# Fitting a helical minibinder to a Coetzeevirus replicase

This site on the Coetzeevirus replicase posed a problem of mixed chemistry. Aromatic and aliphatic side chains lay among acids and bases, so a binder had to cover greasy surface while offering partners to the polar groups it took out of water.

Target sequence: MSLLDKIKKAQAQPRLEYDLSDLKNGTYDGKLISIKQDTLADYEVYKFDYEVVHGEEHYRFEDVMFVNSDVDKLESQVMFRVVPFYEAGIVKDAAIEKAMSNLPGFFNYIVEKAKDIPVKVRLKHTTYNGKERDDIVLQSVKVPKQAESDDAPF

Starting binder, 75 residues in three helices: GLHDYFGSVEEALEKARDLSFELEDYVDAGDAKKAKETFKEAISVLDLVLESGEAEMEDISAIQNTAENIYKKLQ

A model of the two together, with the target as the first chain:
């Protein structure tokens, strides 16, 4: 895929609403759209972004994972977010075995394998001191009708 | 570990929640130095909780996301 093709693909992404204040707590139908690295107060993080269509609006639900220098603890945080894809059969044992040796490659693999696969994402927010807080948790991934390859191409 | 600092994992989770609310005060005041210090303290407490294995990951993630959502307002 050429750089031009990559730019055109990115430009086709719908504009998403970040403000979730009009949405009630509950589980929403969506899809995983990206897992991107970022830095927050000197911490390396990965942001799991889900597109949720509710009514006529397209929302961005964002879940942040903190990168921990302790590999076992990082693995726990990774698996917490990956288990629903594994249970759905779209992330295979071979990919899990390689995940921690190439985390960016593993996340790119997940985004590609989860493309157009429906997910359910829970939104929980509360009001404190007049401010809203949003917690986003992947709940489940729809099981595809066809078996996926068990290769780890990353 | 965790029990060097807290009598229970529940106490540690509550401390992390309290720190996320203190963080909001500093963020609203524009005190970037205090906000960063408070954010790091909250994450450090949550790291102790994570290391203990005594809490559900969802409980840890919820507070991490709350702290991130508050802190990122500083840009």
């Amino acid at each position: 895929m050429s750089l031009l093709d990559k730019i055109k693909k990115a430009q086709a992404q719908p504009r998403l609403e970040y403000d979730l204040s009009d949405l009630k707590n509950g589980t929403y139908d969506g899809k995983l759209i990206s897992i991107k690295q970022d830095t927050l107060a000197d911490y390396e993080v990965y942001k799991f972004d889900y597109e949720v269509v509710h009514g006529e609006e397209h929302y961005r639900f964002e879940d942040v994972m903190f990168v921990n220098s302790d590999v076992d603890k990082l693995e726990s945080q990774v698996m917490f977010r990956v288990v629903p894809f594994y249970e759905a059969g779209i992330v295979k044992d071979a990919a899990i075995e390689k995940a921690m040796s190439n985390l960016p490659g593993f996340f790119n693999y997940i985004v590609e394998k989860a493309k157009d696969i429906p997910v359910k994402v829970r939104l929980k927010h509360t009001t404190y001191n007049g401010k809203e807080r949003d917690d986003i948790v992947l709940q489940s991934v729809k099981v595809p009708k066809q078996a996926e390859s068990d290769d780890a191409p990353f | 570990g965790l029990h060097d600092y807290f009598g229970s994992v529940e106490e540690a989770l509550e401390k992390a929640r309290d720190l996320s609310f203190e963080l909001e005060d500093y963020v609203d005041a524009g005190d970037a130095k205090k906000a960063k210090e408070t954010f790091k303290e909250a994450i450090s407490v949550l790291d102790l909780v994570l290391e203990s294995g005594e809490a559900e990951m969802e409980d840890i993630s919820a507070i991490q996301n709350t702290a991130e959502n508050i802190y990122k307002k500083l840009q």

Each mutant was made from the best design so far, the incumbent, and compared with it. All structures and all gains or losses in binding were computed, not measured.

## 1. E24D and D28E

Together, E24D and D28E in helix 1 ranked far lower than the start. E24 had formed a salt bridge with target R133, while D28 had no steady partner. The mutant could not be placed reliably. A shorter aspartate may have fallen short of the arginine, though neither substitution was tested alone.

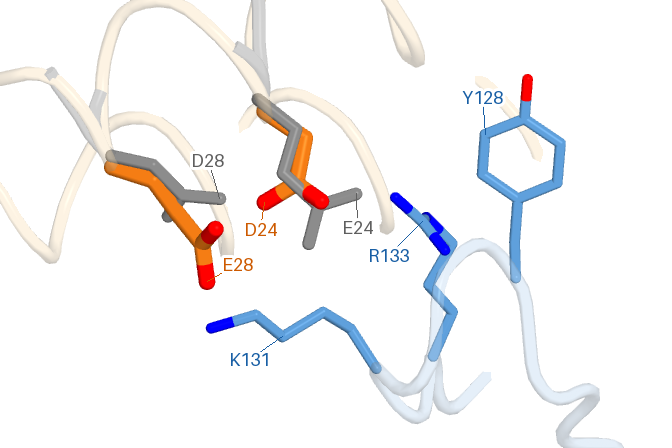
E24D and D28E overlaid on the earlier pose near target Y128, K131 and R133, with old side chains gray, new ones orange and target residues blue. In every panel, a dashed line is a polar contact in that particular model; the description keeps to bonds found in a majority of the models.

## 2. F39L and K40N

F39L with K40N, in helix 2, sharply reduced predicted binding and left the docking uncertain. F39 had rested against target L40, A41, Y43 and F66, and K40 had paired with target D42. Losing the ring, the charge or both could have been responsible.

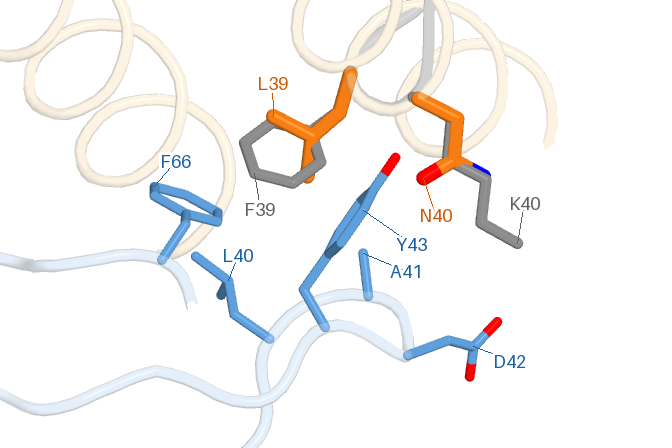
F39L and K40N overlaid on the earlier pose beside target L40, A41, D42, Y43 and F66.

## 3. L50Q

The helix 2 substitution L50Q ranked far higher and became the incumbent. Leucine had simply leaned on target K73 and Q77. Glutamine kept that packing and added hydrogen bonds to Q77 and the K73 backbone, probably a better match for this polar patch.

Elsewhere, binder D47 gained a salt bridge with target K73, and binder S61 a hydrogen bond to target D63. Binder Q64 lost its bond to target Q77.

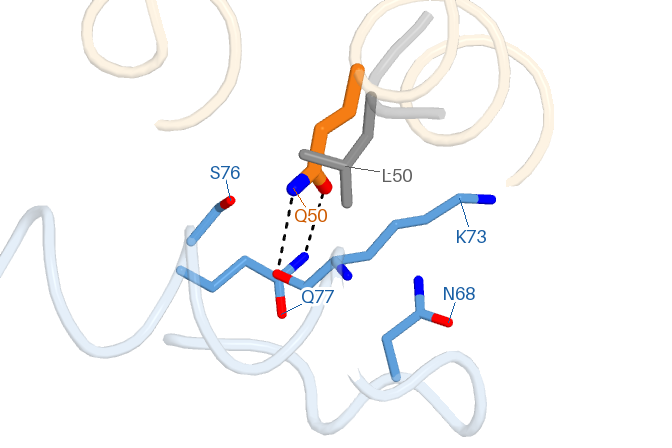
L50Q among target N68, K73, S76 and Q77.

## 4. M57V and N69Y

With M57V and N69Y in helix 3, the design was predicted to bind much more weakly. M57 had lain against target S76, Q77 and F80, whereas N69 only grazed target D135 and I136. No convincing complex emerged; valine may have been too short, or tyrosine too bulky.

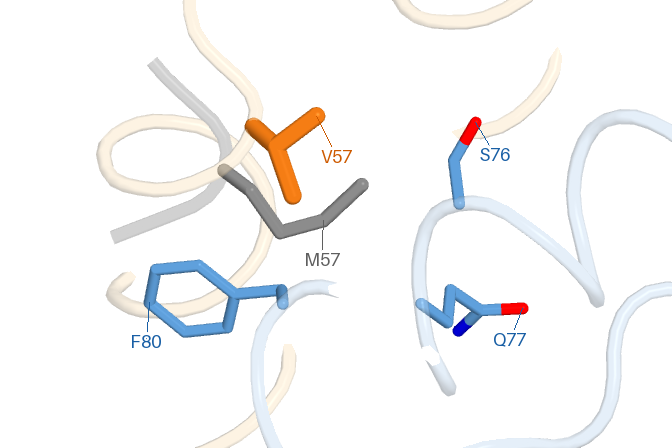
M57V beside target S76, Q77 and F80.

## 5. E24R and N65D

Combining E24R in helix 1 with N65D in helix 3 lowered the ranking steeply, with no dependable placement. E24 had paired with target R133, and N65 had hydrogen-bonded to target D63 and the V64 backbone. Each substitution plausibly brought like charges together, but their effects could not be separated.

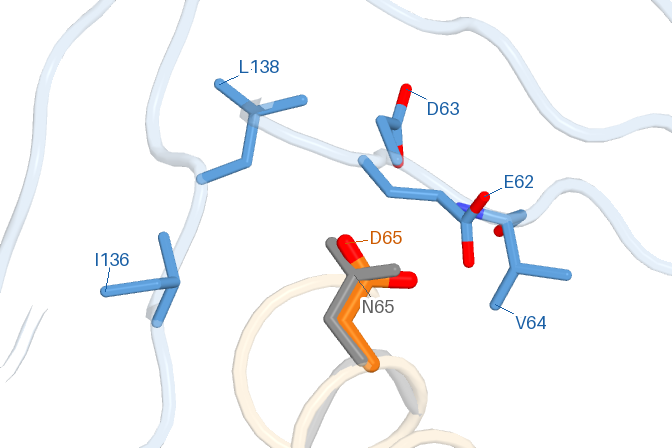
N65D overlaid on the earlier pose near target E62, D63 and V64.

## 6. N65F

N65F alone greatly reduced predicted binding, leaving the new contacts unresolved. Phenylalanine could not reproduce the amide's hydrogen bonds to target D63 and the V64 backbone. Like aspartate, it lacked a side-chain donor, which this position seemed to need.

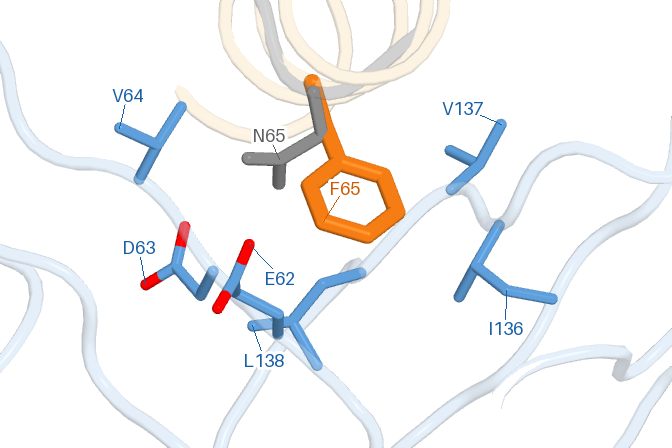
N65F overlaid on the earlier pose by target D63, V64 and L138.

## 7. D47T

In helix 2, D47T ranked far below the incumbent. Aspartate had hydrogen-bonded to target N68 and formed a salt bridge with target K73. Threonine's contacts were uncertain, but removing the charge beside that lysine was a likely cost.

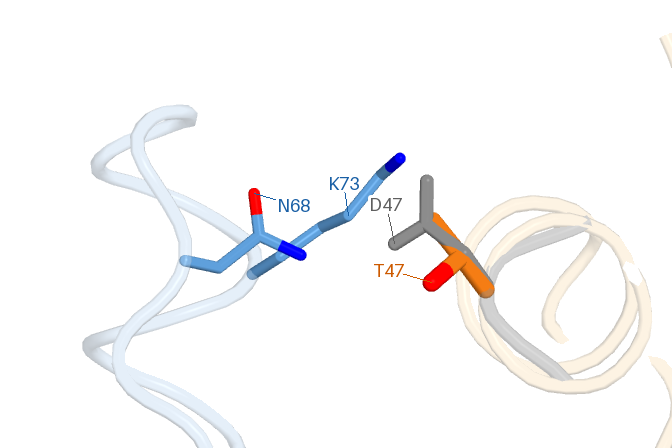
D47T overlaid on the earlier pose with target N68 and K73.

## 8. E14H and D18K

Predicted binding fell heavily with the helix 1 pair E14H and D18K, and no trustworthy arrangement was found. Both acids had hydrogen-bonded to target Y128. That loop tyrosine may have preferred carboxylate acceptors, although either substitution could have dominated.

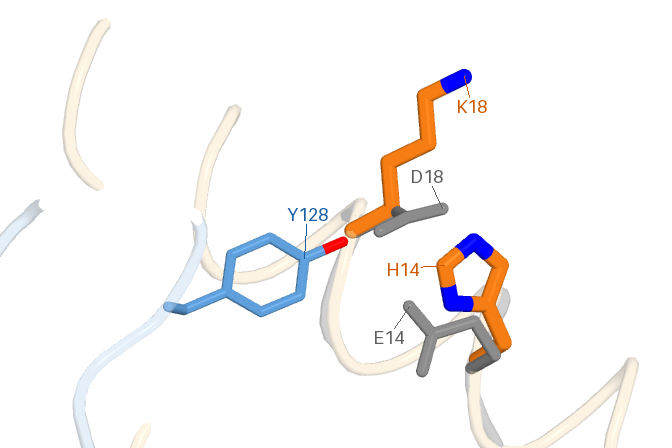
E14H and D18K overlaid on the earlier pose around target Y128.

## 9. Q50E

Q50E was predicted to bind far more weakly and gave no settled complex. Glutamate kept glutamine's shape but could not donate a hydrogen bond. This suggested that the links to target Q77 and the K73 backbone depended on the neutral amide, even with a positive lysine close by.

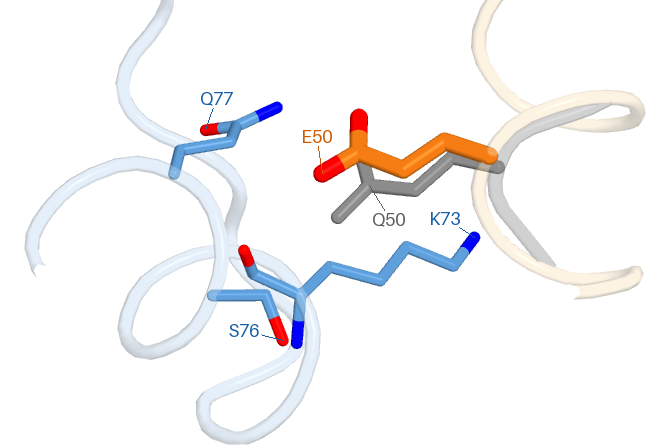
Q50E overlaid on the earlier pose near target K73, S76 and Q77.

## 10. F21S

The helix 1 mutant F21S ranked much lower. Phenylalanine had pressed against target Y128 and K131. Serine still touched K131, bonded to it through the backbone and hydrogen-bonded to target R133, but lost Y128. The new polar contacts apparently could not replace the ring's broad surface.

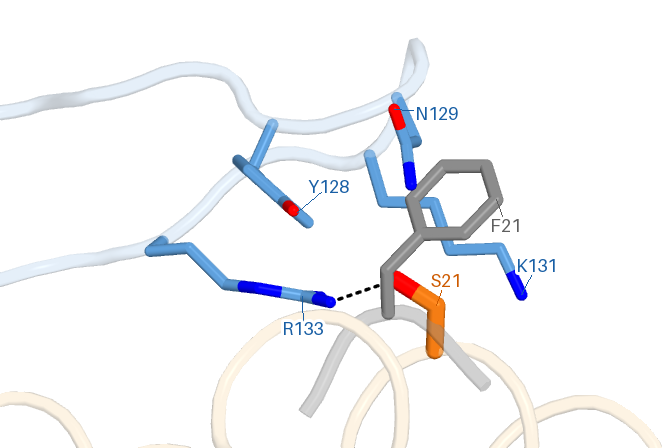
F21S beside target Y128, N129, K131 and R133.

## 11. K72Q

K72Q, near the end of helix 3, strongly reduced predicted binding and left the binder's position in doubt. Lysine had formed a salt bridge with target E62. Neutral glutamine could not, and it may also have left the repulsion between target E62 and binder E68 unbalanced.

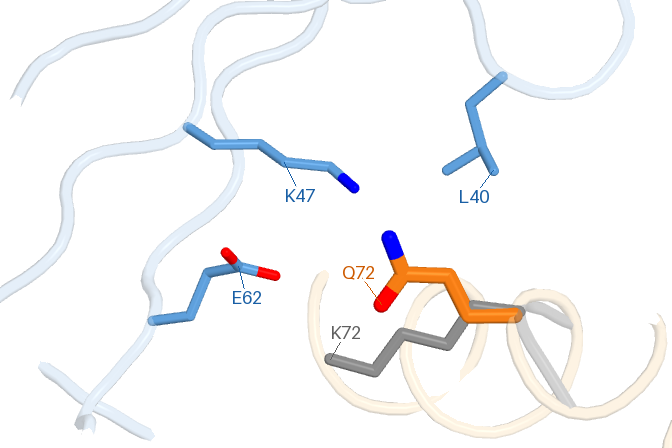
K72Q with target L40, K47 and E62.

## 12. I43V and S61A

Pairing I43V in helix 2 with S61A in helix 3 sent the ranking far down, without a reliable docking. I43 had contacted target Y43 and F66, while S61 had hydrogen-bonded to target D63 and R81. Either the missing carbon or the missing hydroxyl might have explained the drop.

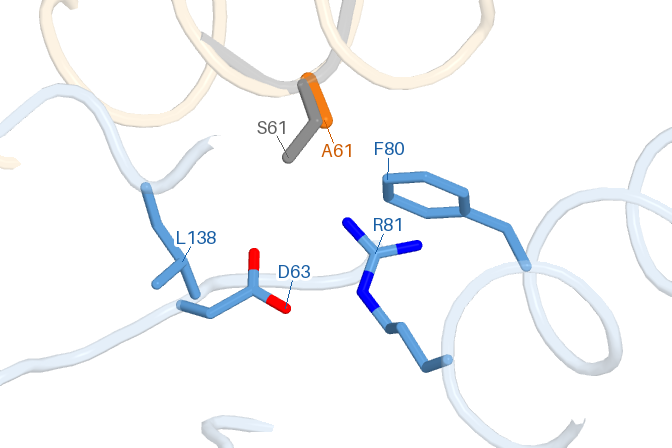
S61A overlaid on the earlier pose among target D63, F80, R81 and L138.

## 13. Q64N and T66I

Q64N and T66I, both in helix 3, gave much weaker predicted binding. Q64 had sat against target F66, and T66 had merely brushed target R133 and V137. Shortening the amide may have cost packing, but with the new geometry unclear, the contacts offered no firm explanation.

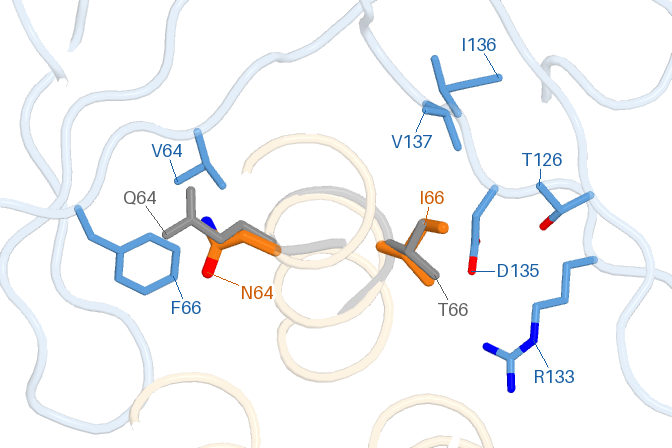
Q64N and T66I overlaid on the earlier pose near target F66, R133 and V137.

## 14. F39H

F39H ranked far lower and could not be positioned with confidence. Histidine kept a ring, but a smaller, more polar one. It probably suited the largely nonpolar patch of target L40, A41, Y43 and F66 less well than phenylalanine had.

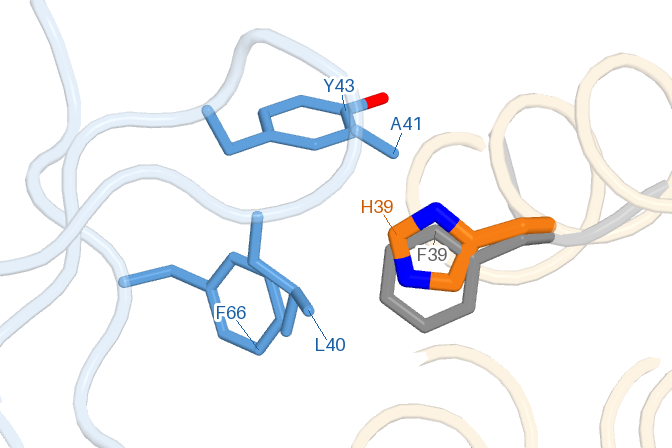
F39H overlaid on the earlier pose against target L40, A41, Y43 and F66.

## 15. K36R and I70A

K36R in helix 2 plus I70A in helix 3 caused a large loss of predicted binding, with no clear bound arrangement. K36 had paired with target D42, and I70 had touched target R133. Arginine preserved the charge, so its different shape or alanine's reduced packing may have mattered.

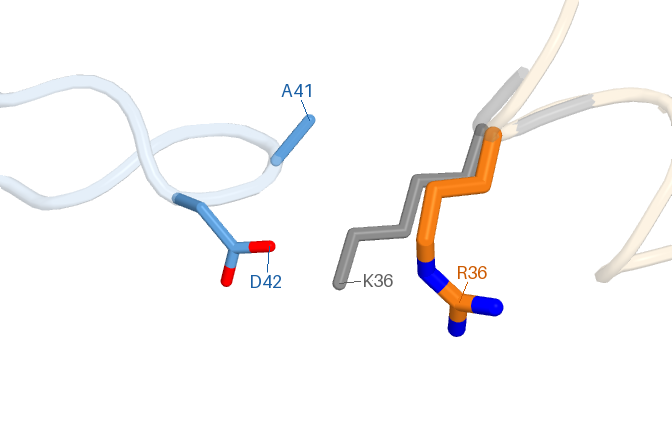
K36R overlaid on the earlier pose beside target A41 and D42.

## 16. S20Y and E51D

With S20Y in helix 1 and E51D in helix 2, the design was predicted to bind far more tightly, and both joined L50Q in the incumbent. Serine had scarcely reached target R133, whereas tyrosine lay against it. E51 had only touched target K73, whereas aspartate also formed a salt bridge.

Aromatic rings often suit arginine's flat guanidinium, and the shorter acid may have aligned better, but neither could be credited alone. Binder K40 and D47 lost packing against target D42 and K73, respectively, yet kept their salt bridges.

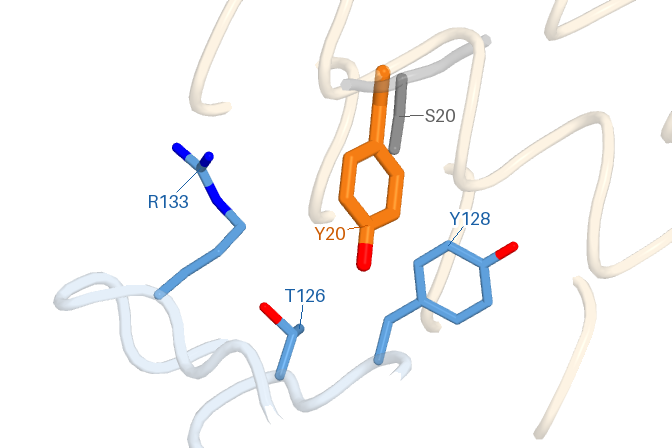
S20Y near target T126, Y128 and R133.

## 17. F21D

F21D ranked far below the new incumbent. Phenylalanine had spanned target Y128, K131 and R133; aspartate kept only Y128 and added a hydrogen bond to target N129. Farther away, binder Q50 and S61 lost their bonds to target Q77 and D63, respectively. As with serine, a small polar group seemed a poor replacement for the ring.

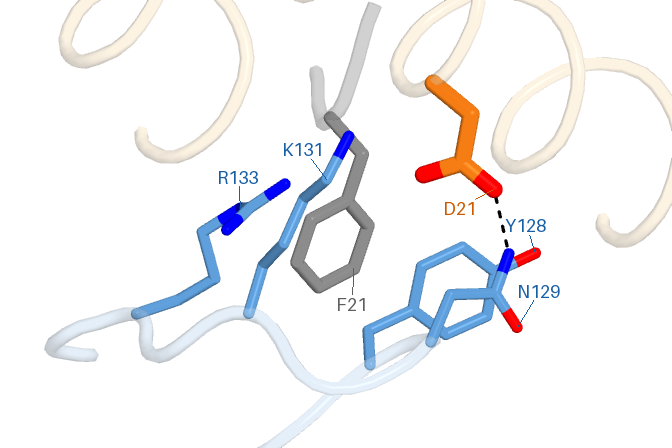
F21D beside target Y128, N129, K131 and R133.

## What this target wanted

The best design carried S20Y, L50Q and E51D. It ranked far above the start, with a confidently predicted interface.

Final sequence: GLHDYFGSVEEALEKARDLYFELEDYVDAGDAKKAKETFKEAISVLDLVQDSGEAEMEDISAIQNTAENIYKKLQ

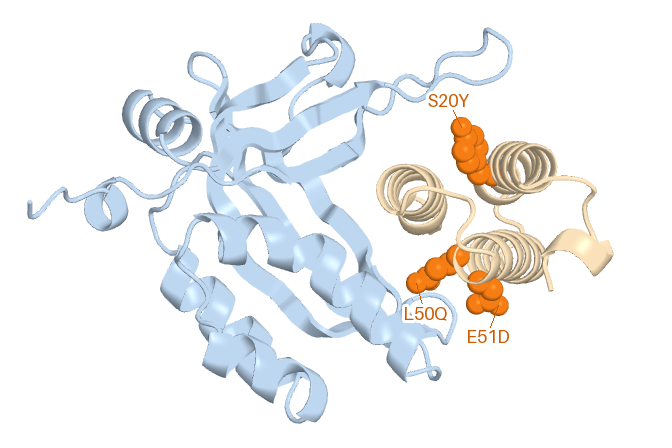
The final complex, with the target pale blue, the binder pale orange and the S20Y, L50Q and E51D side chains as orange spheres.

The predictions favored large aromatic side chains at binder position 39, on the patch around target Y43 and F66, and at 21, against the target's Y128 loop. They favored neutral amides at binder positions 50 and 65, where hydrogen bonds reached both target backbone and side chains. Complementary charge was preferred at binder D47, facing target K73, and binder K72, facing target E62.

Binder Y20 and D51 were favored as a pair. Support for keeping binder E24, K36, K40, I43, M57 and S61 was less direct, since each changed only alongside another residue.

The predictions argued against trading aromatic packing for small polar groups, neutralizing salt bridges or removing hydrogen-bond donors. Even a nearby opposite charge did not make an acid a good substitute for a well-placed amide.